# Side-chain changes in a minibinder against a Rok winged helix protein

The target is the repressor Rok winged helix domain-containing protein from Priestia.

Target sequence: MTRERTILLKKLEKLNQYEQNVLEEIQEERNALKKRLKDLDYIEGRHFVPSHVTINRTSHKKMEAYYEATQLLKNNPEKVFLAKEITAHVEQETGYKISQFAYFYKKLQEIDPNITRIRRGCYGYKSEKSTW

Starting binder sequence: SEKEELLREKRESVKASKKMLKKIADDESLSKAQKIKEAEKMEEAILEMIQLDMEEYSKESPEDVKEVAKKNAEVWKIVQKDVKEFKKAIKAQ

The predicted pose of the binder on its target:
């Protein structure tokens, strides 16, 4: 492995880490704002709602699921994945159980338009390296 | 057969849609408006997938197209009804 290849791979890894951190920070800020609004509802006389429930864990796992599915496809552009393979991978890596794949796929396309349905039940990442 | 598996997958799609609507309803990080928007997005995604399935099957045989189209119409009607009821329930909260 050349020194240049090693440097480029390390830089790519850092960019992937940065992207995930930014996505997490955005979601944490959104969740903090929602919590603040809920606290204001309680102060304004809306009572008897447990405020310490960790509502944001589901949203965090969902964001991780989108990231893991995107990376699986993006890092293997020469491969064709079955919907069940993507579902299993996401559940294994994040614990998030995909309920409706059509909906999940739509969200993936919004995140990365190169994510493509090749044919029924088959998905891939559109790039110059795609064999499909 | 491949047709039998496709028809089974259509039945499973209705069940999956009901599960996803429950997850959306139970997601306390979403406002009422966001829950409605996500349910509509799910409905749209299912319709798009049905349309793509039909495009693929139109190439295979006219008899398979008719039975698959009938099943897709049934699935679509159920999903539309479930989303409509979901939106009504969320608005009433």
């Amino acid at each position: 492995m050349t020194r240049e290849r090693t440097i480029l791979l390390k830089k790519l890894e850092k960019l992937n880490q940065y992207e995930q951190n930014v996505l997490e920070e955005i979601q944490e800020e959104r969740n903090a704002l929602k919590k603040r609004l809920k606290d204001l509802d309680y102060i304004e006389g809306r009572h008897f709602v447990p405020s310490h429930v960790t509502i944001n864990r589901t949203s965090h796992k969902k964001m991780e699921a989108y990231y893991e599915a995107t990376q699986l496809l993006k890092n293997n552009p020469e491969k064709v994945f079955l919907a069940k393979e993507i579902t299993a991978h996401v559940e294994q890596e994040t614990g998030y159980k995909i309920s409706q794949f059509a909906y999940f796929y739509k969200k993936l396309q919004e995140i990365d338009p190169n994510i493509t349905r090749i044919r029924r039940g088959c998905y891939g990442y559109k790039s110059e390296k795609s064999t499909w | 057969s491949e047709k039998e598996e496709l028809l089974r997958e259509k039945r499973e799609s209705v069940k999956a849609s009901k599960k996803m609507l429950k997850k959306i309803a139970d997601d306390e990080s979403l406002s009422k408006a966001q829950k409605i928007k996500e349910a509509e997005k799910m409905e749209e995604a299912i319709l798009e997938m049905i349309q793509l399935d039909m495009e693929e099957y139109s190439k295979e045989s006219p008899e398979d197209v008719k039975e698959v189209a009938k099943k897709n119409a049934e699935v679509w009607k159920i999903v539309q009804k479930d989303v409509k009821e979901f939106k009504k329930a969320i608005k009433a909260q």

All structures and changes in binding described here are computed, and none has been measured.

## 1. Binder positions 28 and 56

With Glu28Trp + Glu56Asp, computed binding goes up from the starting design. In the binder's loop, Trp28 rests against the target's Asn56, whereas glutamate lay against Ile55. In the second helix, the shorter Asp56 packs less but keeps the salt bridge to the target's Arg117 and the hydrogen bond to the Arg120 backbone. Binder Leu52 gains a backbone hydrogen bond to Arg117, so the shorter acid may let the helix sit better. This variant becomes the reference.

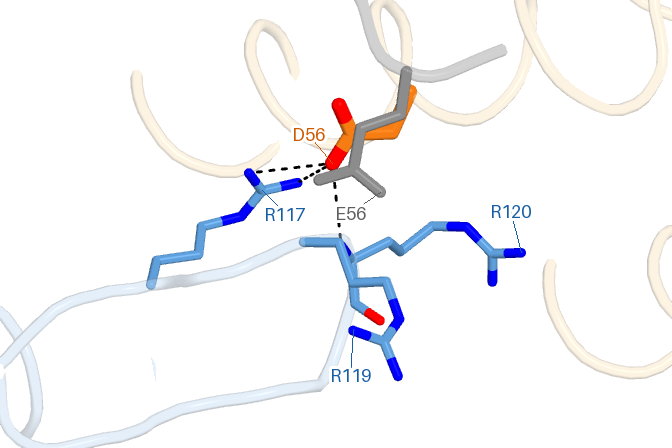
Glu56Asp beside the target's Arg117, Arg119 and Arg120, with the old side chain gray, the new one orange and target residues blue. Dashes in these pictures mark polar contacts in a single prediction; the text follows the consensus of the predictions, so the two can differ.

## 2. Binder positions 20, 26 and 38

Met20Val + Asp26Glu + Glu38Asp is computed to be strongly unfavorable, and no reliable complex emerges. In the reference, Met20 lies across the target's Ser99, Gln100 and Tyr103, while Glu38 hydrogen-bonds to Tyr103 and pairs with Lys107. Shorter side chains may fall short of these partners. Asp26 has no stable contact to lose.

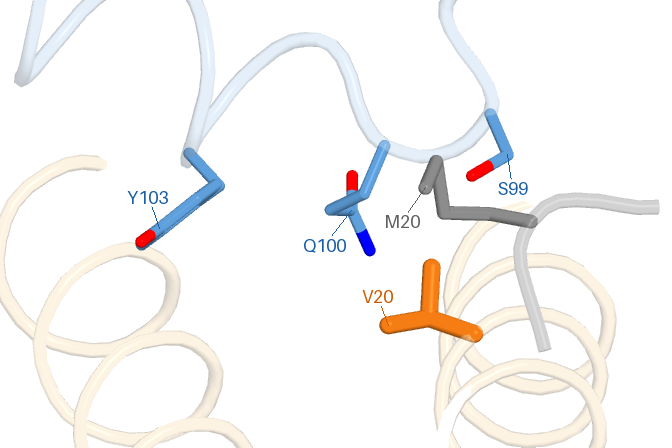
Met20Val with the target's Ser99, Gln100 and Tyr103.

## 3. Binder positions 2, 45 and 52

By the model, Glu2Asp + Ala45Ser + Leu52Tyr is much less likely to bind, and its placement is uncertain. The changes shorten an acid paired with the target's Arg120, add a hydroxyl where alanine fits against Ala102 and Lys106, and put a large ring beside Arg117. Any of these could be responsible.

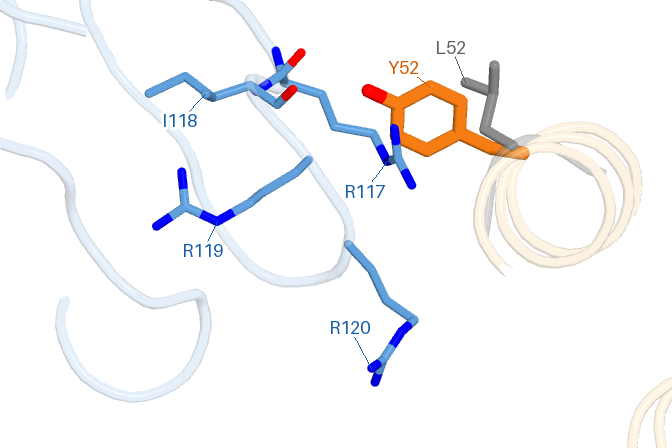
Leu52Tyr, overlaid on the earlier pose, near target residues Arg117 to Arg120.

## 4. Binder positions 38 and 49

Glu38Asp + Met49Lys is predicted to be very harmful, leaving no dependable binding mode. Lysine brings a positive charge to where methionine covers the target's Ala102 and Tyr105, close to Arg117, which is plausibly a poor match. The acid at 38 is again shortened, but is still not tested alone.

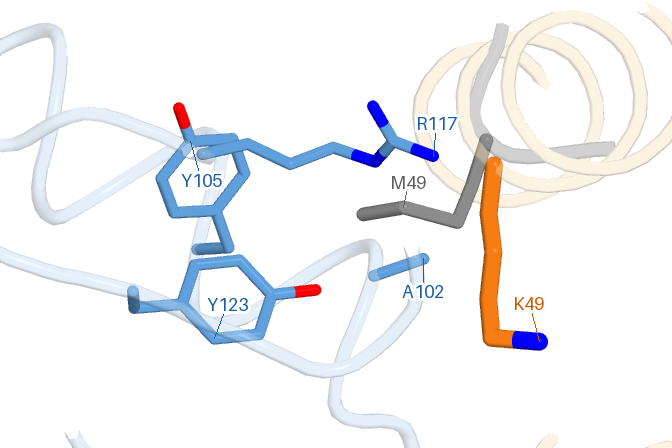
Met49Lys, placed on the earlier pose, with the target's Ala102, Tyr105, Arg117 and Tyr123.

## 5. Binder positions 42, 45 and 52

Computed binding falls sharply with Met42Glu + Ala45Val + Leu52Phe, and the model cannot place the binder with confidence. Glutamate charges a side chain that lay against the target's Gln100 and Tyr103. Valine and phenylalanine add bulk near Ala102 and Arg117, respectively, where the second helix may have little room.

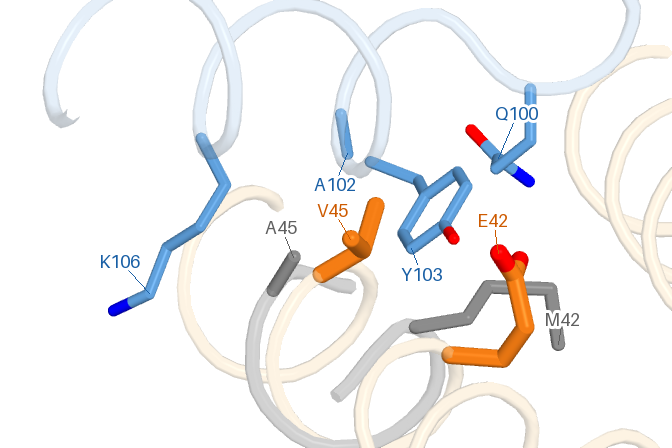
Met42Glu + Ala45Val on the earlier pose, facing the target's Gln100, Ala102, Tyr103 and Lys106.

## 6. Binder positions 29, 46 and 53

Ser29Arg + Ile46Tyr + Asp53Gly makes binding far less likely by the model, which finds no convincing arrangement. Glycine removes a salt bridge to the target's Arg117 and tends to weaken helices. Tyrosine may crowd Gln100, and arginine, replacing a serine with no steady partner, adds positive charge near the target's Lys62.

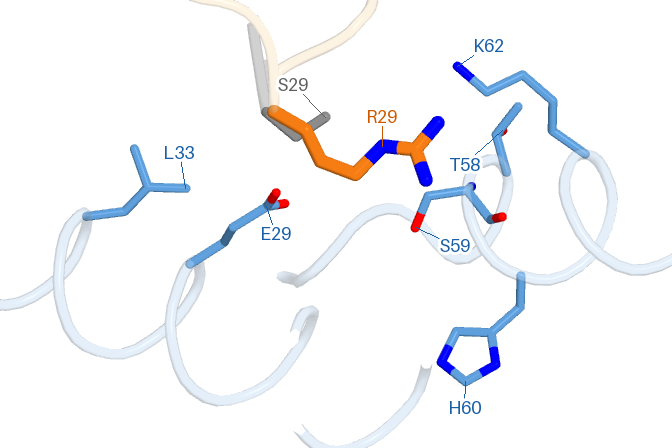
Ser29Arg, overlaid on the earlier pose, near the target's Thr58, Ser59, His60 and Lys62.

## 7. Binder positions 28 and 29

Trp28Glu + Ser29Asp is computed to be favorable. Asp29 hydrogen-bonds to the target's Ser59, while the restored Glu28 only grazes Asn56, so the tryptophan appears dispensable. Elsewhere, binder Glu9 gains a salt bridge to Arg120, and binder Lys41 settles against Lys106 and Glu110. An acidic loop may suit this largely basic target surface. The variant is the new reference.

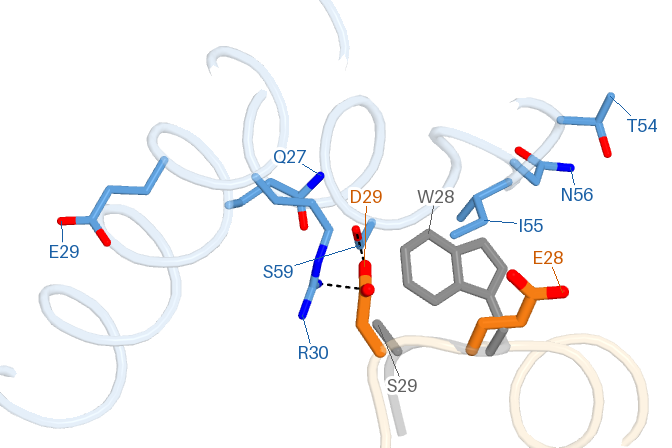
Trp28Glu + Ser29Asp near the target's Ile55, Asn56 and Ser59.

## 8. Binder position 76

Trp76Thr raises computed binding. Neither residue makes steady contact with the target from this site in the third helix. A salt bridge appears between binder Glu5 and target Lys84, perhaps through a small adjustment of the binder's helices, but local contacts do not explain the gain. Thr76 is carried forward in the reference.

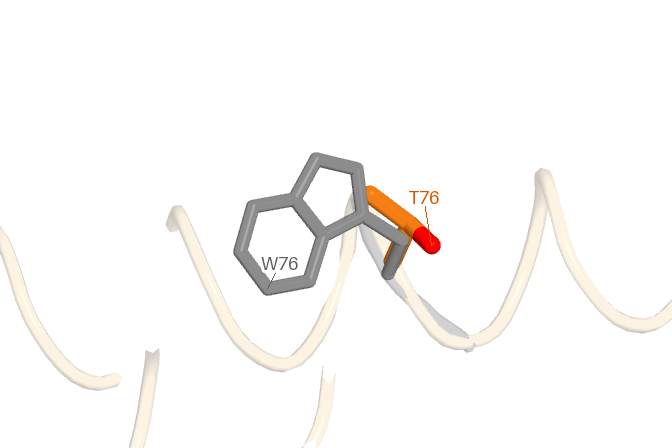
Trp76Thr, with the old binder overlaid on the new pose and no target residue near enough to draw.

## 9. Binder positions 29 and 37

Asp29Ser + Lys37Phe is predicted to be harmful. Serine loses the hydrogen bond to the target's Ser59, and position 37 stays out of contact with either side chain. Binder Lys41 and Met42 also lose packing against Glu110 and Gln100, respectively. The result is consistent with a preference for aspartate at 29.

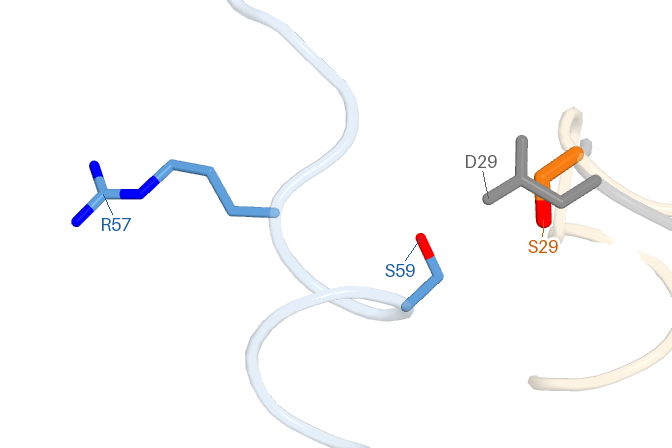
Asp29Ser with the target's Arg57 and Ser59.

## 10. Binder positions 16 and 56

Ala16Glu + Asp56Trp sends computed binding steeply down. Glu16 still lies against the target's Gln100, as alanine did. Trp56, however, gives up the salt bridge to Arg117 and the hydrogen bond to the Arg120 backbone, and binder Leu52 loses its backbone bond to Arg117. Removing the acid from this arginine-rich strand and loop is the likelier cause.

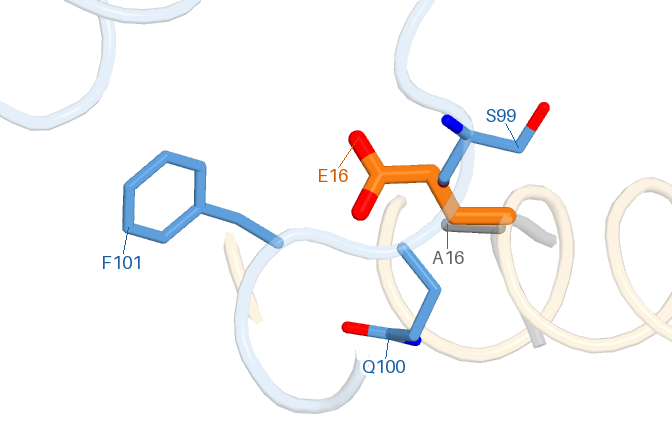
Ala16Glu beside the target's Ser99, Gln100 and Phe101.

## 11. Binder positions 29 and 56

For Asp29Ser + Asp56Glu, the computed effect is highly unfavorable. Serine again drops the hydrogen bond to the target's Ser59. Glu56 still reaches Arg117 and the Arg120 backbone, but the binder shifts and its Leu52 loses the backbone bond to Arg117. The drop exceeds that of variant 9, which shares Asp29Ser, suggesting that the length of the acid at 56 matters as well as its charge.

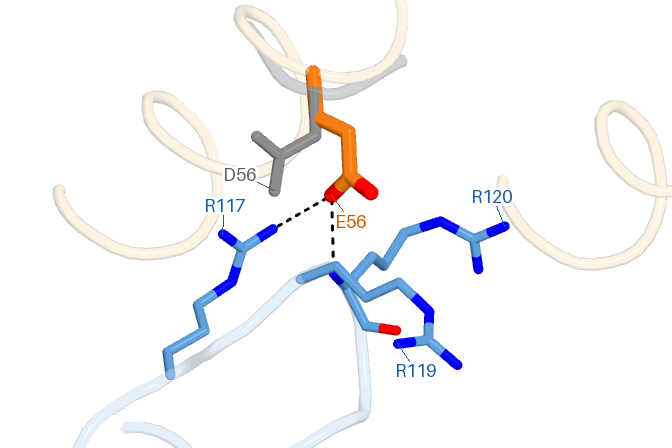
Asp56Glu with the target's Arg117, Arg119 and Arg120, the old binder overlaid on the new pose.

## 12. Binder positions 27 and 29

The model rates Asp27Gln + Asp29Thr as much less likely to bind. Neutral Gln27 cannot keep the salt bridge to the target's Lys62, and Thr29 makes no lasting contact with Ser59. The loop appears to depend on its carboxylates, although more distant contacts with the target's Lys84 and Tyr105 also disappear.

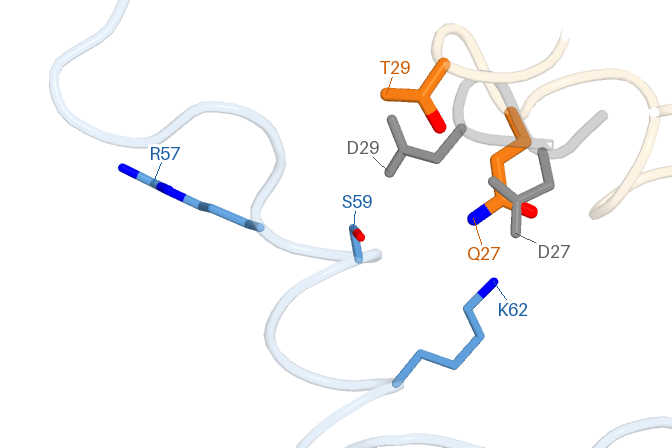
Asp27Gln + Asp29Thr near the target's Arg57, Ser59 and Lys62.

## 13. Binder positions 6, 41 and 44

Computed binding goes down with Leu6Gln + Lys41Ser + Glu44Lys. Gln6 lies against the target's Arg120 as leucine did. Ser41 loses the salt bridge to Glu110 and most of lysine's packing along Tyr103 and Lys106. Lys44 replaces an uninvolved acid with a positive charge close to the target's Lys106, where repulsion is plausible. Binder Asp27 also parts from Lys62.

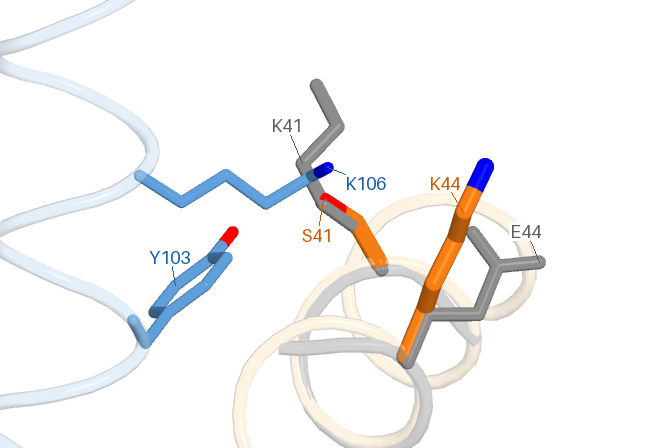
Lys41Ser + Glu44Lys with the target's Tyr103 and Lys106, the old binder overlaid on the new pose.

## 14. Binder positions 38 and 48

Glu38Ala + Glu48Phe is predicted to do severe harm, and no trustworthy complex results. In the reference these glutamates pair with the target's Lys107 and Lys106, respectively, and Glu38 also hydrogen-bonds to Tyr103. Nonpolar replacements can do neither, which probably deprives the second helix of its electrostatic hold.

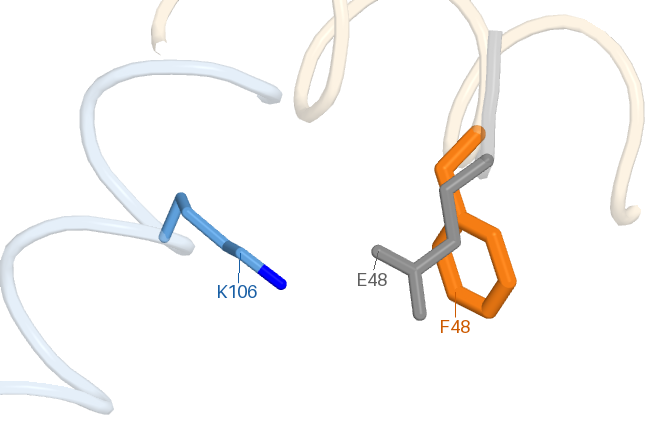
Glu48Phe, placed on the earlier pose, beside the target's Lys106.

## 15. Binder positions 24 and 33

Ile24Trp + Ala33Tyr causes a large fall in computed binding, with the binder's position left unresolved. Ile24 only brushes the target's Tyr103, and Ala33 has no steady partner, so lost contacts explain little. The large rings may crowd the interface or disturb the binder's own fold.

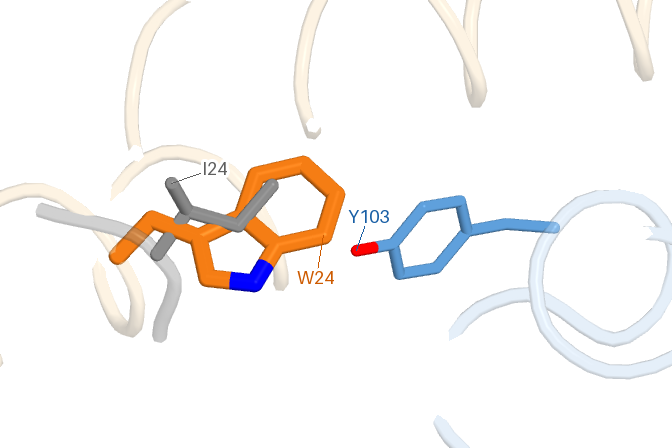
Ile24Trp, overlaid on the earlier pose, near the target's Tyr103.

## 16. Binder positions 10, 20 and 46

Lys10Arg + Met20Gln + Ile46Val is predicted to be helpful. Gln20 keeps methionine's packing against the target's Ser99, Gln100 and Tyr103, and its amide adds a hydrogen bond to the Gln100 backbone. Val46 still meets Gln100, and position 10 remains out of contact. Binder Lys23 now engages Tyr96, while Leu6, Lys23 and Met42 each shed some earlier packing. Glutamine is a plausible but unproven source of the gain, and all three changes enter the reference.

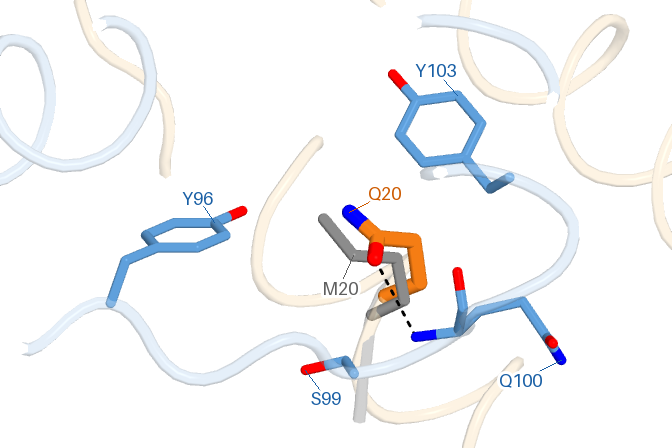
Met20Gln among the target's Tyr96, Ser99, Gln100 and Tyr103.

## 17. Binder positions 13 and 19

Ser13Asp + Lys19Arg leaves computed binding about the same. Asp13 keeps the backbone hydrogen bond to the target's Gln100 but not the one from serine's side chain, which may therefore matter little. Arg19, like lysine, only skims Ser99. The reference is unchanged.

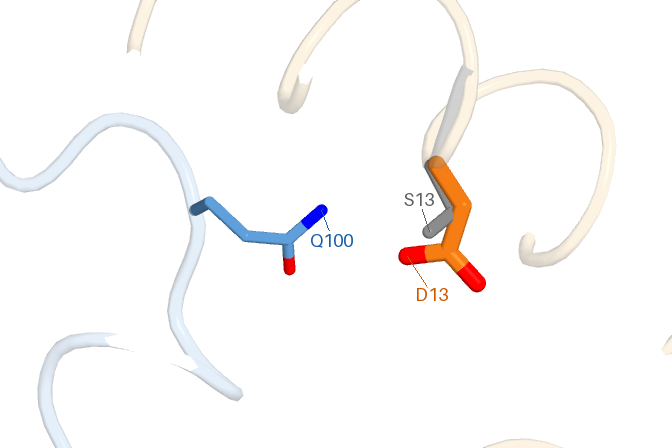
Ser13Asp beside the target's Gln100.

## What the predictions favor

The best design is variant 16, which has a confidently modelled interface and is predicted to bind far better than the start. It carries Lys10Arg + Met20Gln + Ser29Asp + Ile46Val + Glu56Asp + Trp76Thr, of which only the last was tested alone.

Final binder sequence: SEKEELLRERRESVKASKKQLKKIADDEDLSKAQKIKEAEKMEEAVLEMIQLDMEDYSKESPEDVKEVAKKNAEVTKIVQKDVKEFKKAIKAQ

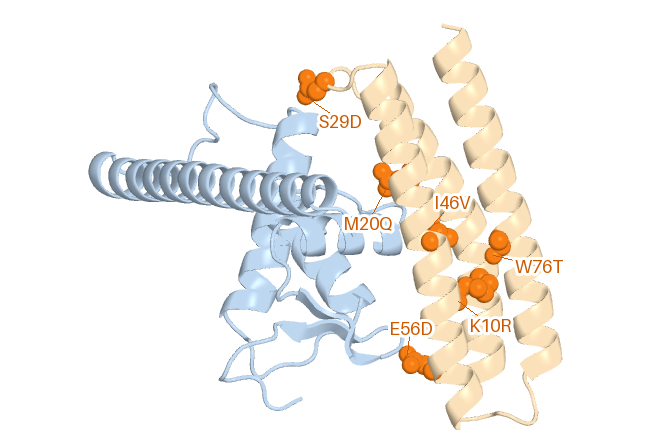
The final complex, with the target pale blue, the binder pale orange and side chains that differ from the start as orange spheres.

The predictions favor acids facing the target's basic residues. Binder Asp53 and Asp56 meet Arg117, Glu2 and Glu9 meet Arg120, and Glu38 and Glu48 meet Lys107 and Lys106. In the loop, Asp27 pairs with Lys62 and Asp29 hydrogen-bonds to Ser59. Aspartate appears preferable to glutamate at 56, and glutamate is the safer choice at 38.

Around the target's Gln100, Ala102 and Tyr103, the favored binder has a long, neutral, hydrogen-bonding side chain at 20, a small one at 45, and nonpolar ones at 42, 46 and 49. Leu52 lies against the target's Arg117, while binder Lys23 and Lys41 reach Tyr96 and Glu110, respectively.

The predictions argue against removing the interface acids, charging binder positions 42 or 49, placing lysine near the target's Lys106, or fitting aromatic rings at binder positions 24, 46, 52 or 56. Because these changes came in combination, each caution remains an inference.